The binder covers a patch of a bacterial clan AA aspartic protease made of several strands, their neighboring loops and a little of one helix. Aromatic and aliphatic side chains lie along the strands, beside a stretch rich in acidic residues.

Target sequence: MANKKANINLALDTGATATVISAKRLERLGYDLKNPEDEIYITTGSGLVFVPKVKIEKLTALGNTKENFLVVAHDLPPTVSVDGVLGLDFMRGHVLTVDFIQGFIELQ

The binder is an antibody Fv, which starts as: VH: EVKLEESGGGLVQAGGSMKLSCVASGFDVKSYSINWVRQSPEKGLEWVAEIFPKGFPPATHYAESVKGRFSISRDDSRSTVYLQMNNLRAEDTGIYYCTRRSFKKPPRRDYWGQGTSVTVSS VL: DIVLTQSPASLAVSPGQRATISCRPSESLGGVNSYMINWFQQKPGQPPKLLIYAADNRGSGVPARFTGSGSGTDFSLNIHPMEEDDIAMYFCQQRYLLPPTFGGGTKLEIK

Predicted starting complex, target first:
């Protein structure tokens, strides 16, 4: 396994069942999208698409780390400024707090 | 060894019904998606339906041309996938294959049955 | 639906020479999404057999003379050197956007 780390920008999306990361970003990190761990259909603006899932060694977000975590690899539109979506699969088993008055997000 | 065997085809009148079977051996059918693909000289290869393993909603998907008329199901205890075809039309004529792709481990190949012939007469 | 246009519709190639078959999707399969492009071989009286998956990876047991390439809206299958055993129909498939679709096929013969 490559020993690579990267900071990526993920939009928090409580409406997304699965965490999605840019396929290009995953490929640059050395993940093999041609021989994925699994594949699923996901809903997009273009309809249902069939996409690979790959196992991430570690994913750290909002102070929490998941090991051996399955993410969907999908290309994002070129106009999108984020690298993916942090979905419910990352948040399961935690309390999500979104404070619009104090301006913070917390996952405990 | 992995094998898929289709049966249940034949001649049927337009408006009629037919049920195809796909018997799987050499693998644990409950862990895999199974697809029906049909082939005719006029339309070539055409995907018809897919059934996912239990626990993967939505479990079934259909081509628009067959939605509402065809129903795919599975009986994992018999290692069998079925395609129920209702209100058949002439354009449903073709050879029907069941298929499984292997995307998790070597060997990386699709497995196809020999096909069963369906002829819809008017 | 994504339409896959194959060309030529038929091709005759002398043994030992190169056969090239083209597959052009009606919409770009941008970036790594082209990994959902496959090539199949179908010999007379037999079901289709996977040759190439993810645009350029050979399936299990497929000889090295079969190679795939391409991206976006332009994919190809190359057979070199051509052998008599390669007489068959060939078709591409996309399984990225529902519904999965196939190309119209290319009949490959010995010249």
């Amino acid at each position: 396994m490559a020993n690579k780390k990267a900071n990526i920008n993920l939009a928090l999306d409580t409406g997304a069942t699965a965490t999605v990361i840019s396929a290009k970003r995953l490929e640059r990190l050395g993940y093999d999208l041609k021989n994925p761990e699994d594949e699923i259909y996901i809903t997009t603006g273009s309809g249902l698409v069939f996409v690979p899932k790959v196992k991430i060694e570690k994913l750290t977000a909002l102070g929490n780390t998941k090991e051996n975590f399955l993410v969907v690899a999908h290309d994002l539109p070129p106009t999108v400024s984020v690298d993916g979506v942090l979905g419910l699969d990352f948040m399961r088993g935690h309390v999500l707090t979104v404070d619009f008055i104090q301006g913070f997000i917390e996952l405990q | 060894e992995v094998k898929l065997e289709e049966s249940g085809g034949g001649l049927v009148q337009a408006g009629g019904s037919m049920k195809l079977s796909c018997v799987a051996s050499g693998f644990d059918v409950k862990s895999y998606s199974i697809n029906w693909v049909r082939q005719s000289p006029e339309k070539g290869l055409e995907w018809v339906a897919e059934i996912f393993p239990k626990g993967f909603p939505p479990a079934t998907h259909y081509a628009e041309s067959v939605k509402g008329r065809f129903s795919i199901s599975r009986d994992d205890s018999r290692s069998t996938v079925y395609l129920q075809m209702n209100n058949l039309r002439a354009e449903d004529t073709g050879i029907y294959y069941c298929t499984r792709r292997s995307f998790k481990k070597p060997p990386r190949r699709d497995y196809w049955g020999q096909g069963t012939s369906v002829t819809v007469s008017s | 639906d994504i339409v896959l246009t194959q060309s030529p519709a038929s091709l005759a190639v002398s043994p030992g020479q190169r056969a090239t078959i083209s597959c052009r999707p009606s919409e770009s399969l941008g970036g790594v999404n082209s990994y959902m492009i496959n090539w199949f071989q179908q010999k007379p009286g037999q079901p289709p057999k996977l040759l190439i998956y993810a645009a350029d990876n050979r399936g299990s047991g497929v000889p090295a003379r079969f190679t795939g390439s391409g991206s976006g809206t332009d994919f190809s299958l190359n057979i070199h050197p051509m052998e008599e055993d390669d007489i068959a129909m060939y078709f591409c498939q996309q399984r990225y956007l529902l519904p999965p679709t196939f190309g119209g096929g290319t009949k490959l013969e010995i010249k």

Numbering runs sequentially along each chain, not by an antibody scheme. Binder residues are labeled heavy or light. All structures here are predicted, and each effect comes from comparing computed interfaces, with nothing measured.

At the start, the light chain forms backbone hydrogen bonds with target Leu48 and Phe50 and surrounds target Lys34, while the heavy chain meets target Glu39 and Tyr41. Each candidate is built on the best design so far, called the reference, and compared with it.

The first candidate combines heavy Glu50Arg with light Gly31Tyr/Asn33Gly/Tyr35Ser, and predicted affinity is about the same. Light Ser35 gives up the tyrosine's hydrogen bond to target Glu27 and most of its packing. The new light Tyr31 bonds to that same glutamate and rests against target Ala23 and Lys24, so one ring may compensate for the other. Heavy position 50 bonds to target Tyr41 with either side chain. The starting design remains the reference.

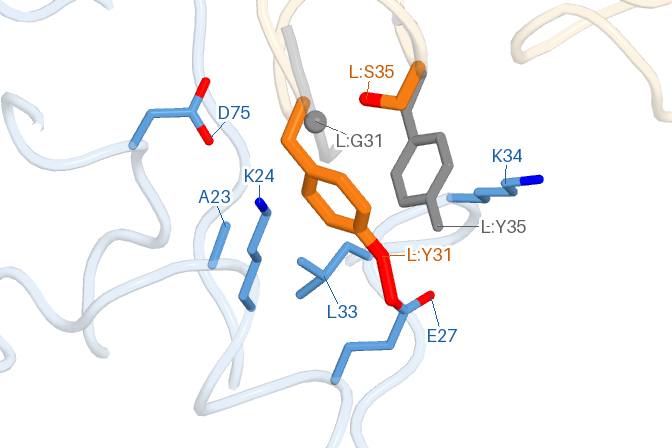
Light Gly31Tyr/Tyr35Ser near target Ala23, Lys24, Glu27 and Lys34, with old side chains gray, new ones orange and target residues blue. Dashes in these pictures mark polar contacts in a single prediction; some don't hold up in repeat predictions, and the text doesn't count them.

With light Gly30Asn/Leu98Ile, predicted affinity falls sharply. Light Gly30 only grazes target Asp75, but light Leu98 lies against target Tyr41 and Leu48 and pairs with the latter's backbone. Isoleucine branches closer to the main chain and might disturb that pairing, though the candidate cannot be placed reliably and either mutation could be responsible.

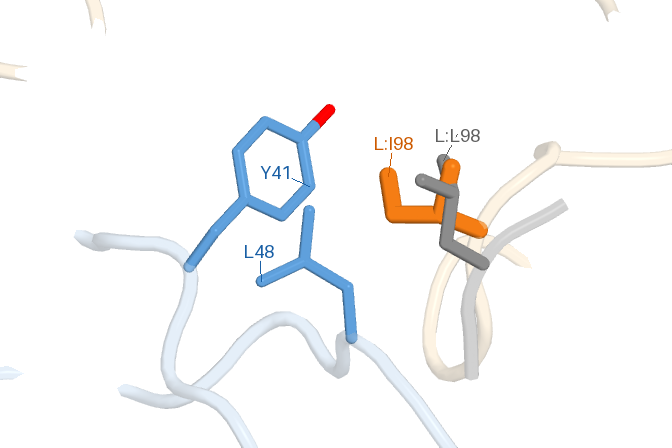
Light Leu98Ile beside target Tyr41 and Leu48.

Light Tyr35Arg/Arg95Gly has a strongly negative predicted effect. It removes both the ring lying on target Glu27, Leu33 and Lys34 and the side chain resting on target Phe50. Lost packing is a plausible cause, but the modelled complex is too uncertain to show new contacts.

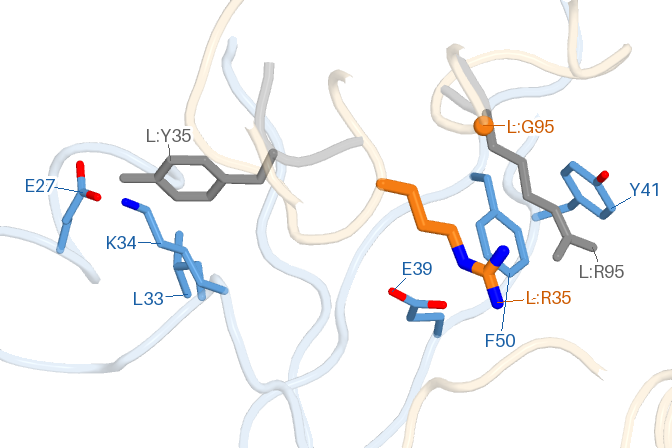
Light Tyr35Arg/Arg95Gly laid onto the reference pose, near target Glu27, Leu33, Lys34 and Phe50.

Light Tyr35Leu/Pro100Gln leaves predicted affinity essentially unchanged and is not kept. Leucine loses the hydrogen bond to target Glu27 but still covers target Leu33 and Lys34, which suggests that the bond is dispensable here. Light position 100 only brushes target Tyr41, before and after.

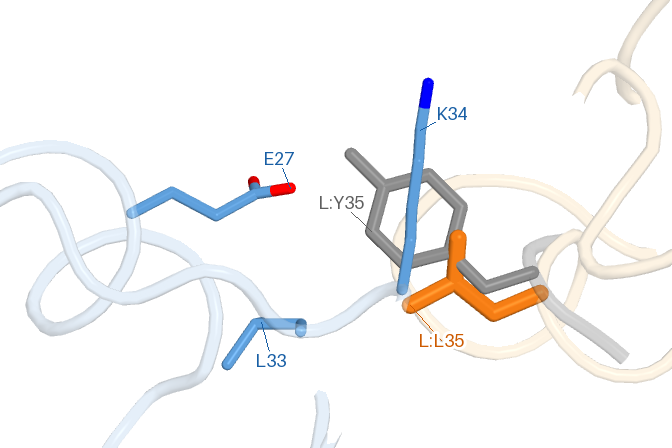
Light Tyr35Leu with target Glu27, Leu33 and Lys34.

For light Tyr96Thr alone, predicted affinity is much lower. The tyrosine sits against target Val49 and His74, hydrogen-bonds to that histidine and pairs its backbone with target Phe50. No dependable pose emerges with threonine, which is probably too short to cover the same surface.

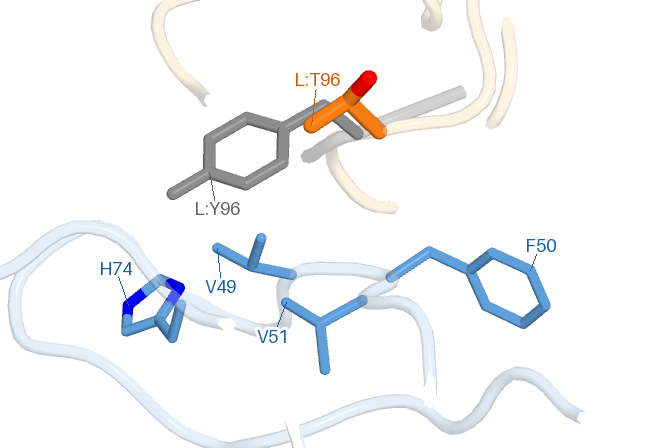
Light Tyr96Thr with target Val49, Phe50 and His74.

Heavy Lys104Arg has a neutral predicted effect. This lysine in the third heavy loop just reaches target Glu37, and arginine keeps the charge without finding a lasting partner. The reference stays as it is.

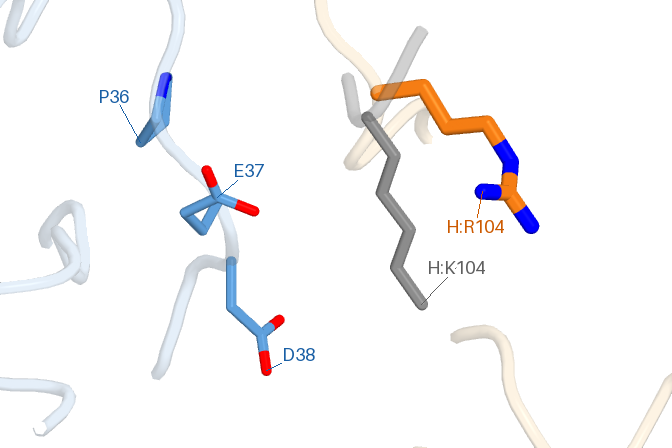
Heavy Lys104Arg near target Pro36, Glu37 and Asp38.

When heavy Lys104Arg is paired with light Tyr96Thr, predicted affinity falls. The binder's placement is again uncertain. Given how each mutation behaves alone, losing the ring on target Val49 and His74 is the likely cause.

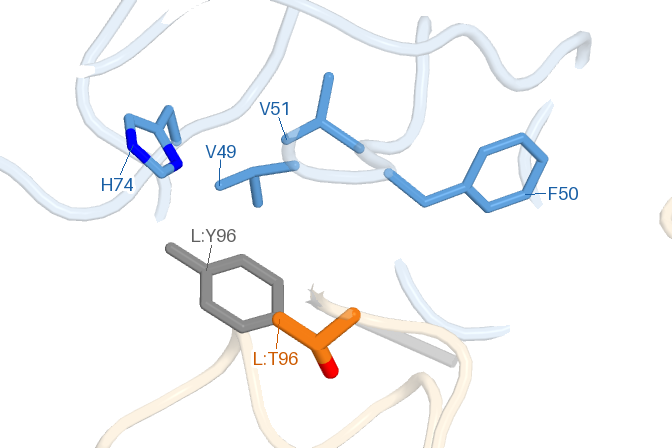
Light Tyr96Thr in the paired candidate, beside target Val49, Phe50 and His74.

With light Asn57Arg, in the second light loop, predicted affinity rises. Asparagine hardly reaches target Lys34, whereas the longer arginine lies along it and forms a salt bridge with target Asp32. These gains appear to outweigh having two positive charges close together. This candidate becomes the reference.

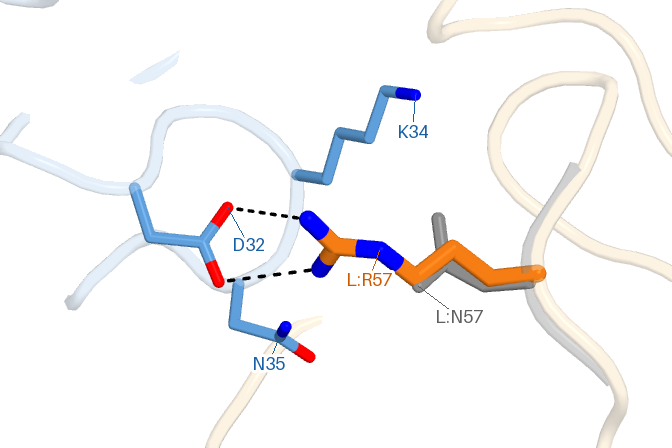
Light Asn57Arg with target Asp32, Lys34 and Asn35.

Heavy Phe56His/Arg101Lys has a positive predicted effect. Heavy position 101 trades a salt bridge with target Glu39 for a hydrogen bond to target Tyr41 and stays against target Phe50. Nearby, heavy Phe103 gains contact with that phenylalanine, so the loop may settle better. Heavy position 56 has no persistent contact in either form, but its contribution cannot be separated out. Both mutations carry forward.

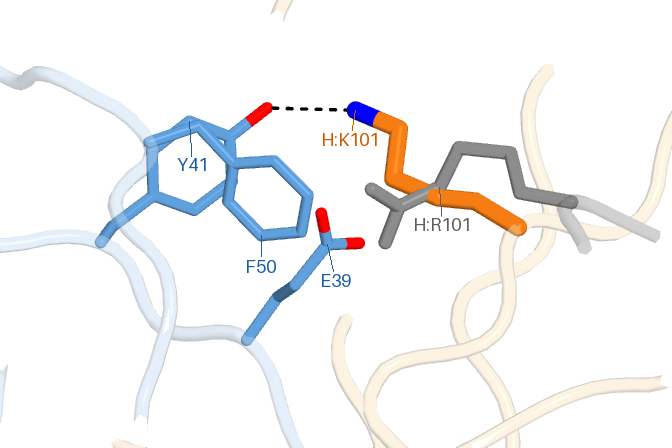
Heavy Arg101Lys among target Glu39, Tyr41 and Phe50.

Light Tyr35Phe/Tyr96Phe removes two hydroxyls, and predicted affinity is lower. Light Phe35 keeps contact with target Lys34 but loses target Glu27 and Leu33, while light Phe96 retains its packing and backbone bond. That points tentatively to light position 35. Since leucine there also lacks the hydrogen bond without an overall penalty, the reduced packing may matter more.

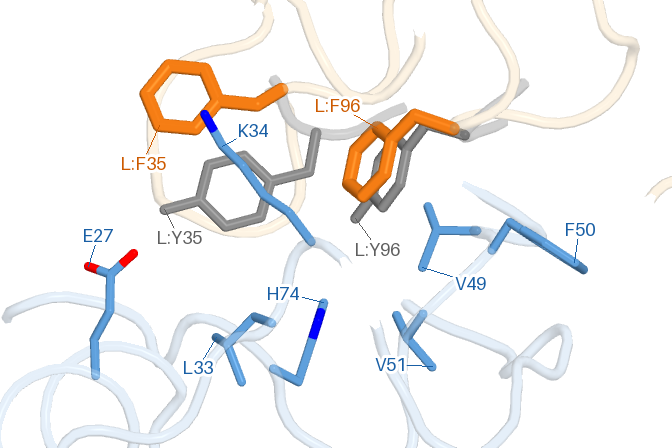
Light Tyr35Phe/Tyr96Phe with target Glu27, Leu33, Lys34, Val49 and Phe50.

For light Tyr35Ala/Leu97Ile, the predicted effect is negative. Alanine is too small to keep the tyrosine's contacts, and light Ile97 leaves target Ser46 and Gly47 to skim target Leu48 and Val49. Both sites lose packing, and either could account for the result.

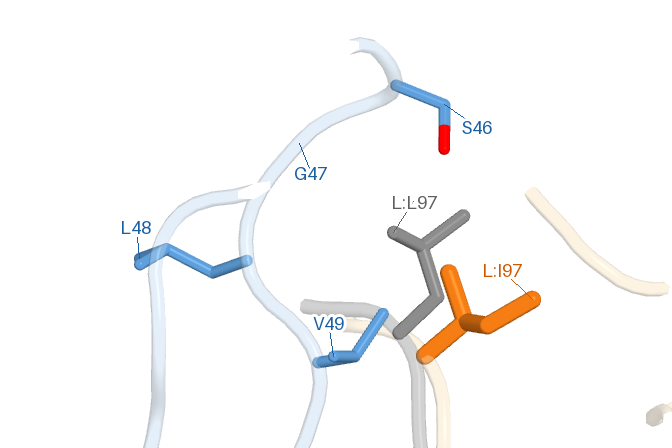
Light Leu97Ile beside target Ser46, Gly47, Leu48 and Val49.

Heavy Glu50Trp/Lys104Asn/Lys105Leu with light Tyr96Val gives far lower predicted affinity. Heavy Trp50 replaces a hydrogen bond to target Tyr41 with packing. The third heavy loop loses two positive charges and its backbone bonds to the acidic target Glu37 and Asp38. Light Val96 keeps its backbone bond but no longer covers target Val49. The cost may be spread over several of these changes.

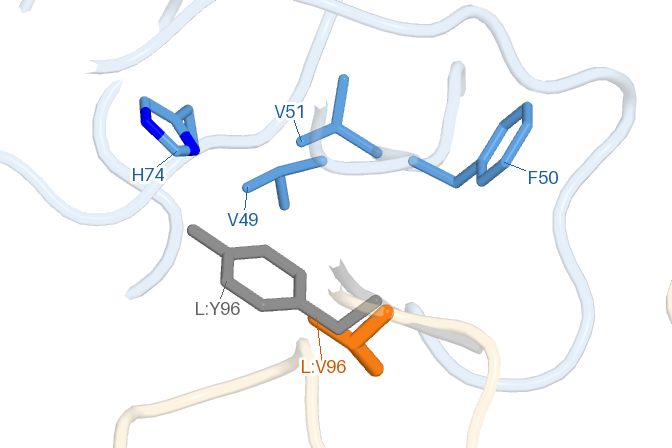
Light Tyr96Val with target Val49, Phe50 and His74.

Combine heavy Lys101Trp/Phe103Arg with light Ala54Glu/Arg57Tyr, and predicted affinity falls steeply. Both heavy positions let go of target Tyr41 and Phe50, although heavy Arg103 touches target Glu39. Light Tyr57 cannot keep the salt bridge to target Asp32, and light Glu54 scarcely meets target Lys34 despite its opposite charge. Complementary charge seems to be of little use without a good fit.

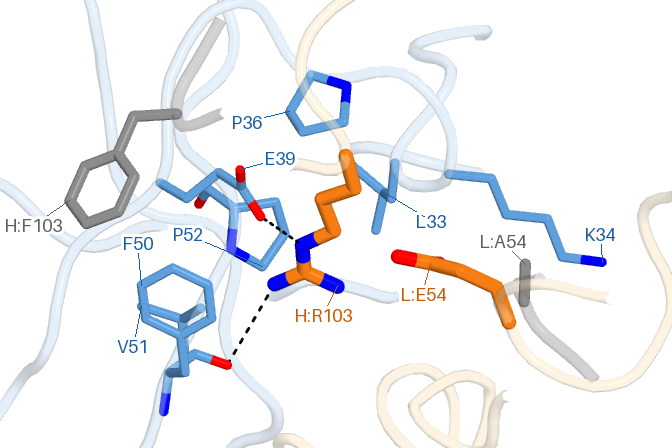
Heavy Phe103Arg and light Ala54Glu near target Lys34, Glu39 and Phe50, with the reference binder laid onto the new pose.

Heavy Phe103Ile on its own has a negative predicted effect. The phenylalanine nestles against target Tyr41 and Phe50 and pairs its backbone with target Glu39, and isoleucine maintains none of this. A flat ring probably suits these aromatic neighbors better than a branched side chain does.

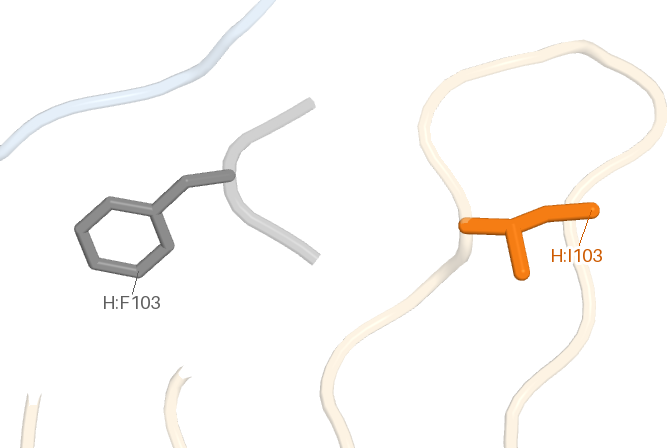
Heavy Phe103Ile, with the reference binder laid onto the new pose and no target residue close enough to draw.

With heavy Phe52Met/Pro106Asp and light Asn33Ala/Met36Tyr, predicted affinity is higher. Light Tyr36 keeps methionine's contacts with target Phe50 and Val51, extends to target Pro52 and hydrogen-bonds to target Glu39. Heavy Met52 still rests on target Tyr41, while heavy Asp106 and light Ala33 make no lasting contact. The tyrosine, a ring with a polar tip where nonpolar and acidic surfaces meet, is the likeliest contributor, though it is not tested alone. All four mutations are kept.

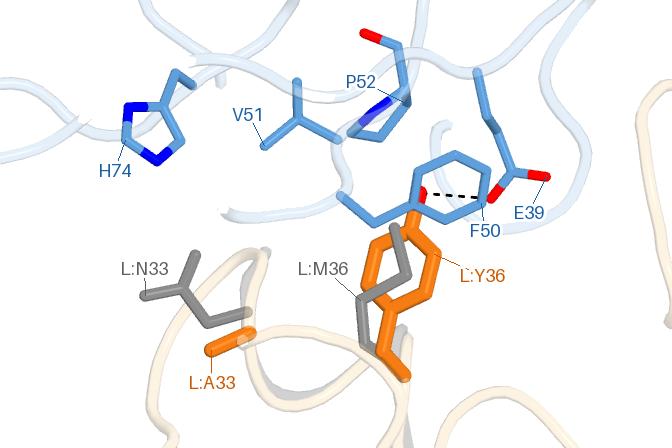
Light Asn33Ala/Met36Tyr with target Glu39, Phe50, Val51, Pro52 and His74.

This candidate is the best overall, with a confidently modelled interface and much higher predicted affinity than the start. It carries heavy Phe52Met/Phe56His/Arg101Lys/Pro106Asp and light Asn33Ala/Met36Tyr/Asn57Arg.

Final sequence: VH: EVKLEESGGGLVQAGGSMKLSCVASGFDVKSYSINWVRQSPEKGLEWVAEIMPKGHPPATHYAESVKGRFSISRDDSRSTVYLQMNNLRAEDTGIYYCTRKSFKKDPRRDYWGQGTSVTVSS VL: DIVLTQSPASLAVSPGQRATISCRPSESLGGVASYYINWFQQKPGQPPKLLIYAADRRGSGVPARFTGSGSGTDFSLNIHPMEEDDIAMYFCQQRYLLPPTFGGGTKLEIK

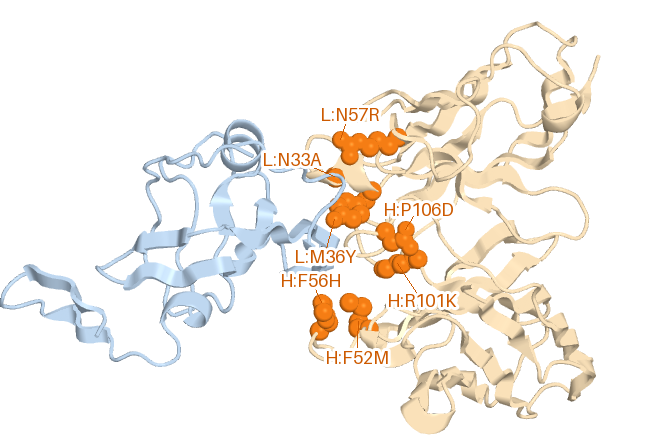
The final complex, with the target pale blue, the binder pale orange and side chains that differ from the start as orange spheres.

The predictions favor a binder that pairs with the backbone of target Leu48 and Phe50 and surrounds that strand with rings. The clearest cases are light Tyr96 and heavy Phe103, where single mutations to smaller, branched residues lower predicted affinity. Combined mutations lend less direct support to tyrosine at light 36, lysine at heavy 101 and leucine at light 97 and 98. Light 35 appears to need a side chain that covers target Leu33 and Lys34, as tyrosine and leucine do, unless a neighbor supplies contacts nearby.

Along the acidic stretch, the predictions favor positive side chains that reach a partner, above all light Arg57 at target Asp32. In the final model, heavy Lys105 also bridges to target Glu37, and light Arg95 to target Glu39. The changes to avoid are shrinking the central aromatics, putting threonine, valine or isoleucine at light 96 to 98, and giving up established packing for a charge that only looks complementary.